# A minibinder on the strands and loops of serine acetyltransferase

The binder covered a patch of short strands and connecting loops on serine acetyltransferase from Gordonibacter pamelaeae, mixing nonpolar side chains, exposed backbone and lysines. All structures and binding outcomes here were computed, not measured.

Target: MLRKYGLEIPAAATIGGGLYLGHAFNITVNPAAVIGRNCNLHKGVTIGQENRGKRKGAPRIGDRVWIGANSTVVGNVSIGTDVLIAPNSYVNCDVPSHSIVLGSPCKIIPRANATEGYINSRV

Starting 66-residue binder: GSESYQSKKYFEGMLEDPEAAKEFVDIFKDFSIEEAYKMLSDMFPGMSKEEFKELYDELKRAAALA

The predicted pose of the binder on its target:
């Protein structure tokens, strides 16, 4: 864990290739989280667990997910592929593939090619 | 607590963070103001299109500081 840089991305987390960290500051990823290929995490993002209840556990995040500044994704939820999460969003529910997500609490807007033009690396 | 209050808090946070404001504006940059209002209107019950435009212009000004 890199205490000097405000990043908490543990080795135990399962992360696909092509991860990009935009303005890598205050990013925290729970060790039980699963993150797919070609995801972007921006400053202040938290990918966290829920300790009890029906969403106990950590998120499973698909490929090509762009997570905007200061957003939180928590609990045993599934985030699909090609999902654009707007900044300052709070995500504690399943999100289908091909979506724009915004708000706290979040709103889900279906959108084909939601991350086109936003994901810089693809492997 | 009304949906309007929660939506105001959401946007107020972005107004105070130019980089977050810029990301939000970039996401909606290819939508006309009419399209954005239609997509987001249920987050702002009772807000007119003109009031939404004023809020969106505030976000654009905040984004310019990034």
């Amino acid at each position: 864990m890199l205490r000097k840089y405000g990043l908490e991305i543990p080795a135990a987390a399962t992360i696909g290739g092509g991860l990009y960290l935009g303005h890598a500051f205050n990013i925290t990823v729970n060790p039980a989280a699963v993150i797919g290929r070609n995801c972007n995490l921006h400053k202040g993002v938290t990918i966290g667990q829920e300790n009890r209840g029906k969403r106990k556990g950590a998120p499973r995040i698909g490929d090509r997910v762009w997570i905007g500044a200061n957003s939180t994704v928590v609990g045993n939820v599934s985030i699909g592929t090609d999902v654009l999460i707007a900044p300052n969003s709070y995500v504690n529910c399943d999100v289908p593939s091909h979506s724009i997500v915004l708000g706290s609490p979040c709103k889900i807007i279906p959108r084909a090619n939601a991350t086109e033009g936003y994901i810089n690396s693809r492997v | 607590g009304s949906e309007s209050y929660q939506s105001k808090k959401y946007f107020e946070g972005m107004l105070e963070d130019p980089e977050a404001a810029k990301e939000f504006v970039d996401i909606f940059k290819d939508f006309s103001i009419e399209e954005a209002y239609k997509m987001l209107s249920d987050m702002f019950p009772g807000m007119s299109k003109e009031e939404f435009k004023e809020l969106y212009d505030e976000l654009k000004r905040a984004a310019a500081l990034a």

Each variant was built on the baseline, the best design up to that point, and compared with it. Replacements always refer to the binder.

## The second helix and its neighbours

The first variant put alanine in place of Met14 and Glu23, isoleucine in place of Phe28, and leucine in place of Phe31. Glu23 had hydrogen-bonded to the target's His42 and Ala69 backbone, while the others touched its Asn88, Leu102 and Arg111, respectively. Predicted engagement fell sharply. Ala23 made neither bond and the other three contacts faded, suggesting that the smaller side chains fell short.

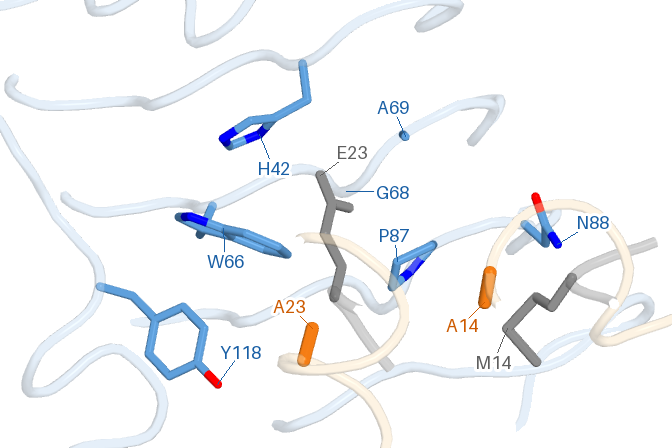
Alanines at 14 and 23 near target His42, Trp66 and Asn88, with old side chains gray, new ones orange and target residues blue. Here and below, any dashes link polar atoms that lie close in one sampled model; only those that persist from model to model count as bonds in the text.

Next came isoleucine in place of Phe24 and tyrosine in place of Leu40, both of which had rested on target Leu102. The pair was predicted to reduce affinity. Neither newcomer held Leu102, probably leaving that nonpolar patch poorly covered.

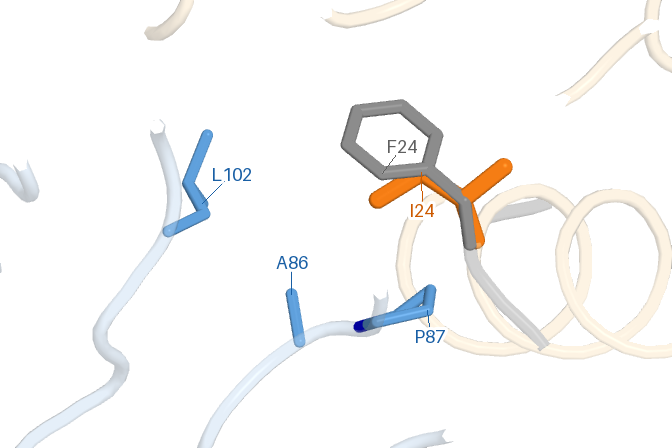
Isoleucine in place of Phe24, beside target Ala86, Pro87 and Leu102.

Serine in place of Glu3, which had no regular contact, accompanied glutamine in place of Glu23, the partner of target His42 and Ala69. This variant bound better in the model and became the baseline. Gln23 lost His42 but kept the Ala69 backbone bond and lay against Trp66 and Pro87. A neutral amide may be cheaper to bury there than a carboxylate, though Ser3 could have contributed.

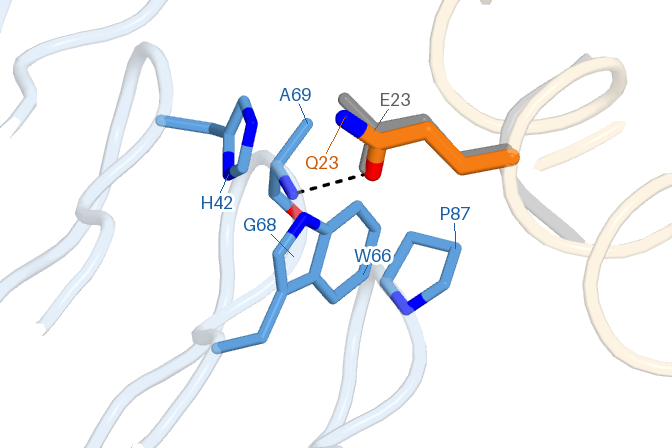
Glutamine in place of Glu23, among target His42, Trp66, Ala69 and Pro87.

Arginine then went in place of Gln6, leucine in place of Met14, methionine in place of Phe24, and tryptophan in place of the noncontacting Tyr56. The first three had touched the target at Pro105, at Asn88, and at Pro87 and Leu102, respectively. Computed recognition improved, and all four were carried forward. Leu14 added Pro87 and Met24 added Ala86, plausibly fitting that loop more closely.

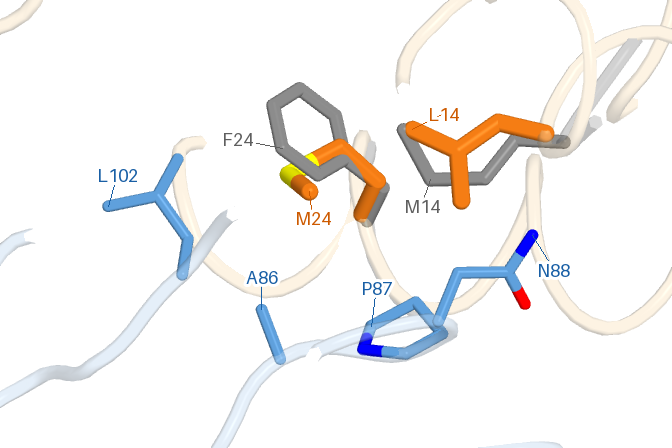
Leu14 and Met24 around target Ala86, Pro87, Asn88 and Leu102.

## The third helix

The following variant had leucine in place of Phe31 and Met39, which had touched target Arg111 and Ile109, and isoleucine in place of Ala36, which had no steady partner. It boosted predicted affinity and became the baseline. Both side-chain contacts disappeared, although Leu39 kept a backbone bond to target Lys107 and binder Ile27 gained target Ile100. The contacts explained little; internal packing may have improved.

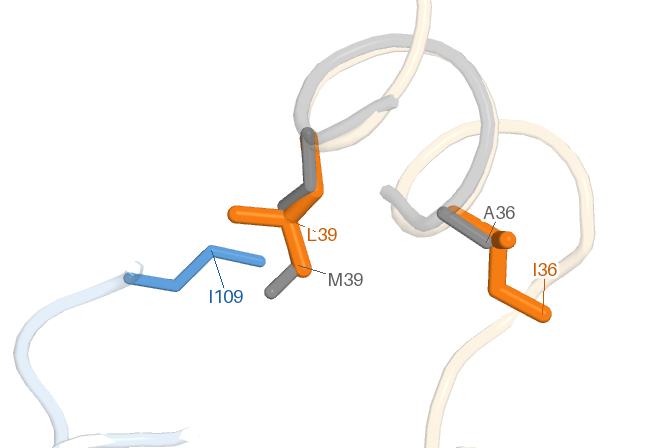
Leu39 and Ile36, shown with target Ile109.

## Around the target's Pro87 loop

Threonine in place of Arg6, which lay on target Pro105, came with aspartate in place of Tyr10, which hydrogen-bonded to Ser89 and the backbone of Pro87 and Gly103. Modelled engagement decreased. Thr6 lost contact and Asp10 touched only Ser104, apparently too short to bridge the two loops.

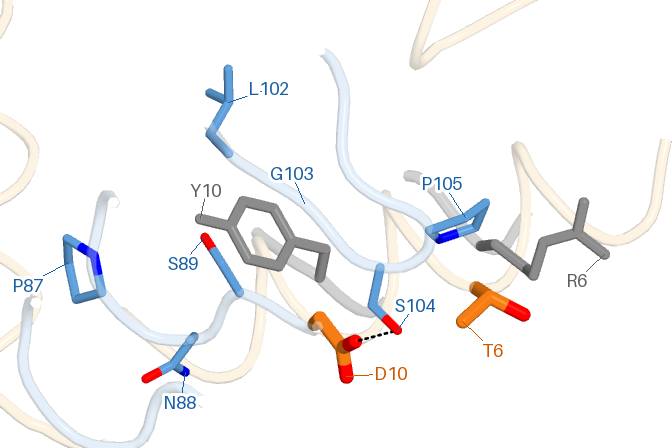
Asp10 and Thr6 facing target Pro87, Ser89, Gly103 and Pro105.

Asparagine in place of Leu14 and isoleucine in place of Met24 altered two residues flanking target Pro87; isoleucine also went in place of Leu39, the backbone partner of Lys107. Affinity was predicted to drop steeply. Asn14 bonded to Asn88 but left Pro87, and Ile24 lost Ala86 and Leu102. Ile39 gained Ile109, seemingly too little to offset the lost nonpolar cover.

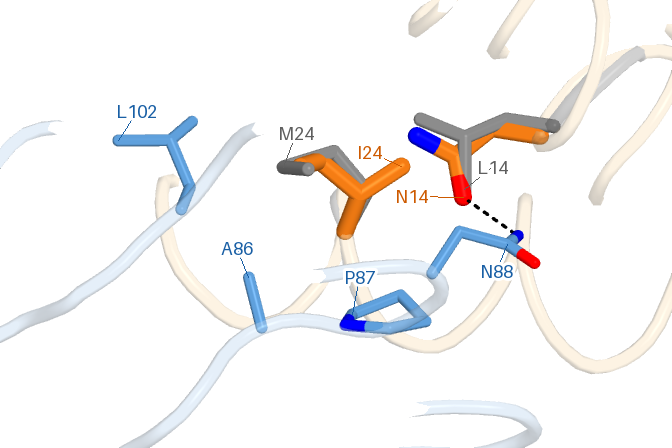
Ile24 and Asn14 beside target Ala86, Pro87, Asn88 and Leu102.

Another variant carried isoleucine in place of Glu19, leucine in place of Gln23, and glutamine in place of Leu40, whose target partners had included Lys43, Ala69 and Leu102, respectively. It was modelled to bind far worse. The Lys43 salt bridge, the Ala69 hydrogen bond and the Leu102 contact all vanished, probably because each site received the opposite polarity.

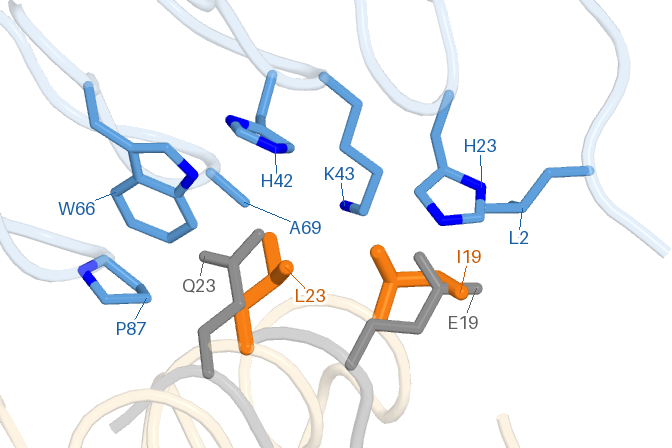
Leu23 and Ile19 near target His42, Lys43, Trp66 and Ala69.

Methionine in place of Leu14 and glycine in place of Met24 again changed the residues flanking target Pro87, alongside lysine in place of the noncontacting Ala62. Predicted recognition was much poorer. Met14 lost Asn88, and Gly24 only grazed Pro87. Glycine likely left a cavity and loosened the helix.

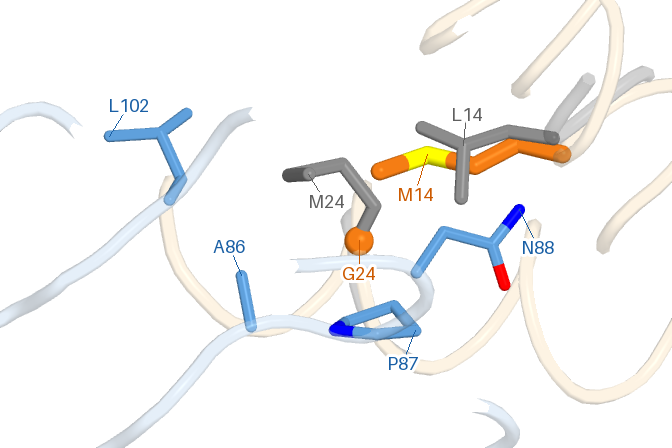
Met14 and Gly24 around target Pro87, Asn88 and Leu102.

## The target's strands and the binder's periphery

Serine was tried in place of Ile27, which nestled among target Leu84, Ala86, Ile100 and Tyr118. With it came methionine in place of Leu14, at Pro87 and Asn88, and arginine in place of Leu39 and glutamate in place of Asp42, both partners of Lys107. The set severely compromised predicted affinity. No reliable pose emerged, so losing Ile27's hydrophobic bulk was only a plausible cause.

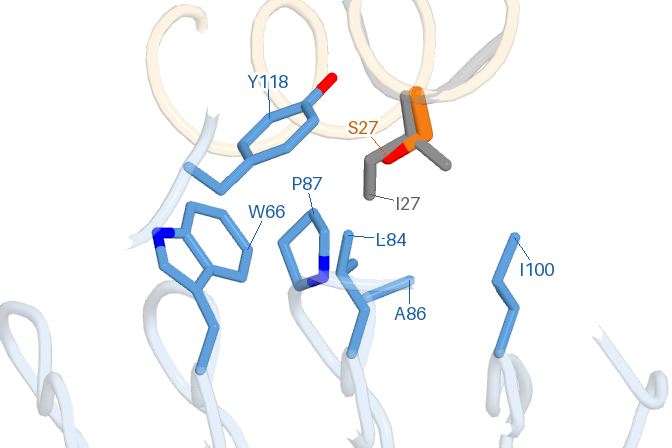
Serine in place of Ile27, overlaid on the earlier design's pose near target Leu84, Ala86, Ile100 and Tyr118.

Glutamate in place of Tyr5 and isoleucine in place of Leu15 changed first-helix residues with no lasting target contact. Computed engagement was comparable, and the baseline stayed. Both newcomers remained clear of the target, which probably explained the tolerance.

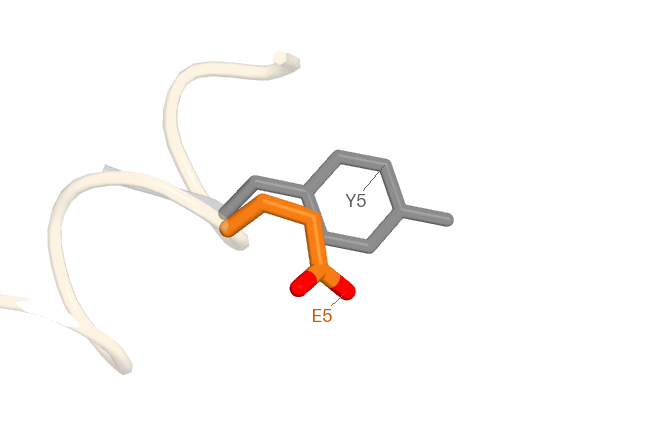
Glutamate in place of Tyr5, with no target residue nearby.

Next were threonine in place of Ala20, tryptophan in place of Phe28, and asparagine in place of Asp42, previously against target Pro87, Leu102 and Lys107, respectively. They were predicted to weaken binding greatly. Thr20 added Ala69, but Trp28 and Asn42 lost their partners, and binder Asp17 lost its bond to target Asn70. Crowding may have compounded the missing Lys107 salt bridge.

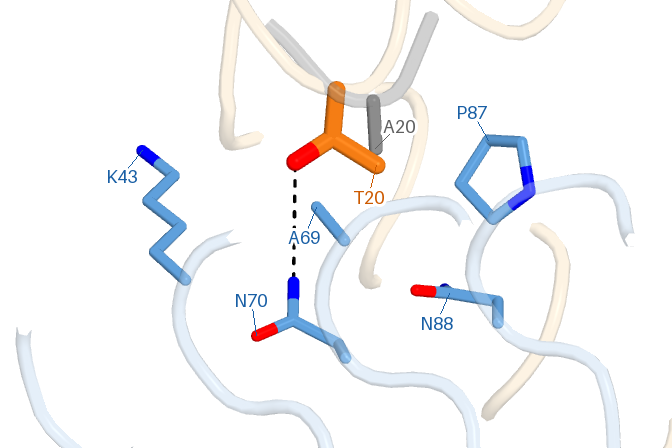
Threonine in place of Ala20, among target Lys43, Ala69, Asn70 and Pro87.

Arginine in place of Lys8 and lysine in place of Ser41 involved two more residues off the interface. This variant bound about equally well in the model and was not kept. Neither engaged the target, so the added charge presumably faced solvent.

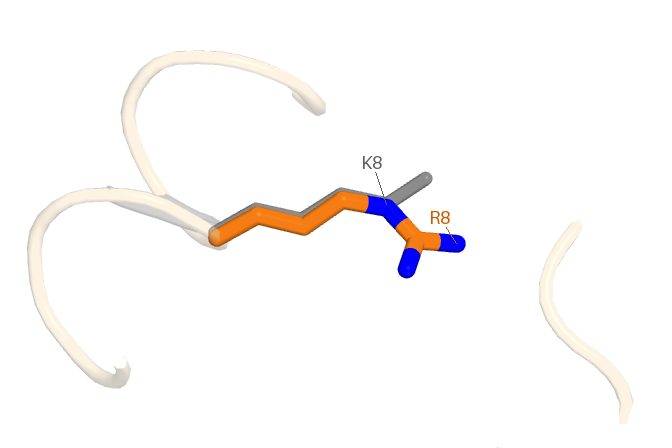
Arginine in place of Lys8, with no target residue nearby.

Glycine in place of Ala20, tryptophan in place of Phe28, and phenylalanine in place of Leu39 changed partners of target Pro87, Leu102 and Lys107, respectively. Predicted recognition was far poorer. Gly20 scarcely reached Pro87, Trp28 left Leu102, and both aromatics settled on Ile109, apparently a poor exchange.

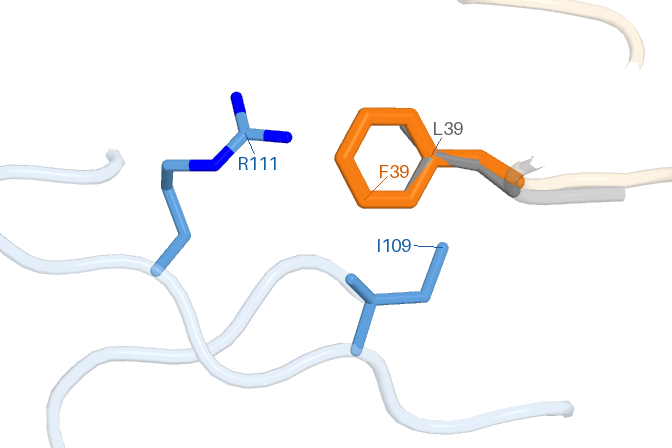
Phenylalanine in place of Leu39, beside target Ile109 and Arg111.

## The polar contacts

One variant put asparagine in place of Asp17 and arginine in place of Asp42, which had paired with target Lys43 and Lys107. It also had valine in place of Leu14, on Pro87 and Asn88, and glutamate in place of Asp26, backbone-bonded to Tyr118. Expected affinity suffered heavily. Glu26 kept its bond, but Val14 lost Pro87 and both salt bridges disappeared, consistent with the lysines favoring acidic partners.

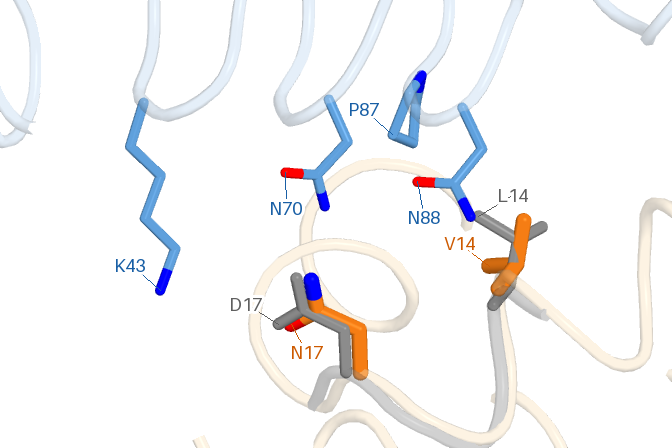
Val14 and Asn17 near target Lys43, Asn70, Pro87 and Asn88.

Methionine in place of Arg6, on target Pro105, was paired with leucine in place of Gln23, bonded to the Ala69 backbone. Modelled engagement declined. Met6 added Ser104 and Leu23 added Tyr118, but the Ala69 bond went, as did binder Asp17's links to target Lys43 and Asn70. Nonpolar contact seemingly could not replace them.

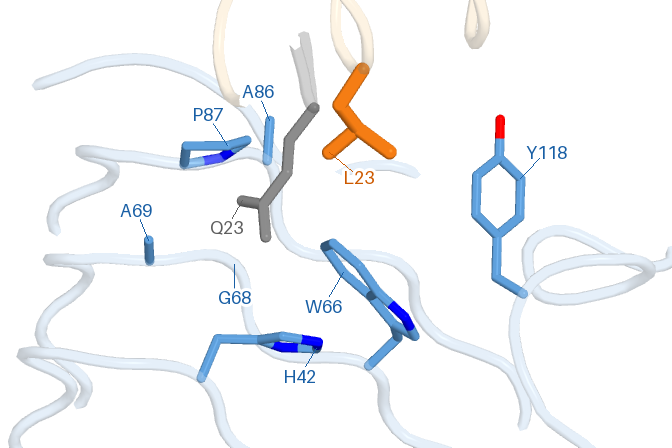
Leucine in place of Gln23, among target Trp66, Ala69, Pro87 and Tyr118.

Histidine went in place of Arg6 and Tyr10, which together covered target Pro105, Gly103 and the Pro87 loop. Arginine went in place of Asp17, the Lys43 partner, and phenylalanine in place of Met24, on Ala86, Pro87 and Leu102. A large loss of affinity was predicted. Phe24 kept those contacts, but His6 left Pro105, His10 lost its Ser89 and Gly103 bonds, and Arg17 formed no salt bridge, perhaps repelled by Lys43.

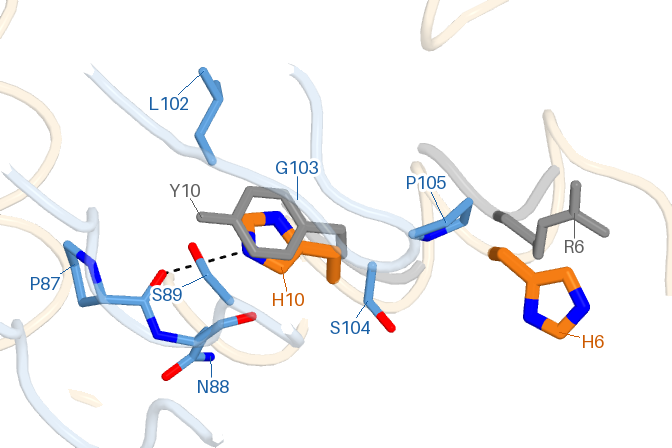
His10 and His6 facing target Pro87, Asn88, Gly103 and Pro105.

## What this surface favors

The best design came from the fifth variant and carried Ser3, Arg6, Leu14, Gln23, Met24, Leu31, Ile36, Leu39 and Trp56. Its interface was confidently modelled, and it was predicted to bind far better than the start.

Final binder: GSSSYRSKKYFEGLLEDPEAAKQMVDIFKDLSIEEIYKLLSDMFPGMSKEEFKELWDELKRAAALA

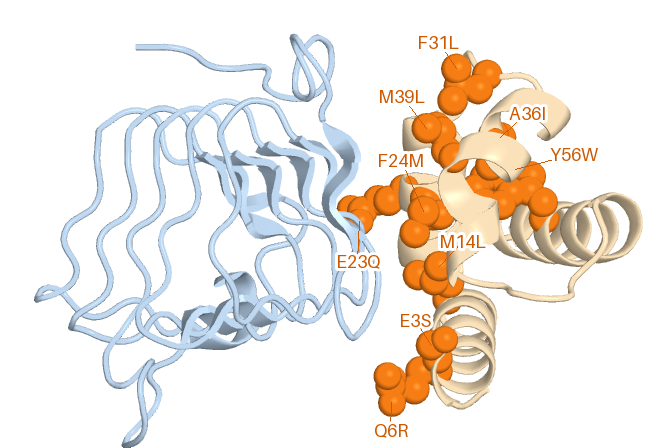
The final complex, target pale blue and binder pale orange, with changed side chains as orange spheres.

Because replacements came in groups, individual preferences remain inferences. The predictions favor a nonpolar centre: Leu14, a small Ala20 and Met24 around the target's Pro87, Ile27 against its Leu84 and Ile100, and Met24, Phe28 and Leu40 over its Leu102. They favor Tyr10 bridging the target's loops, a long side chain at 6 reaching its Pro105, and Gln23 bonding to its Ala69 backbone. Acidic residues at 17 and 19 suit target Lys43, and one at 42 suits Lys107.

The predictions argue against glycine at 20 or 24, isoleucine at 24, alanine or leucine at 23, tryptophan at 28, and removing or reversing those acidic charges. Extra contact with target Ile109 was not worth sacrificing the nonpolar centre.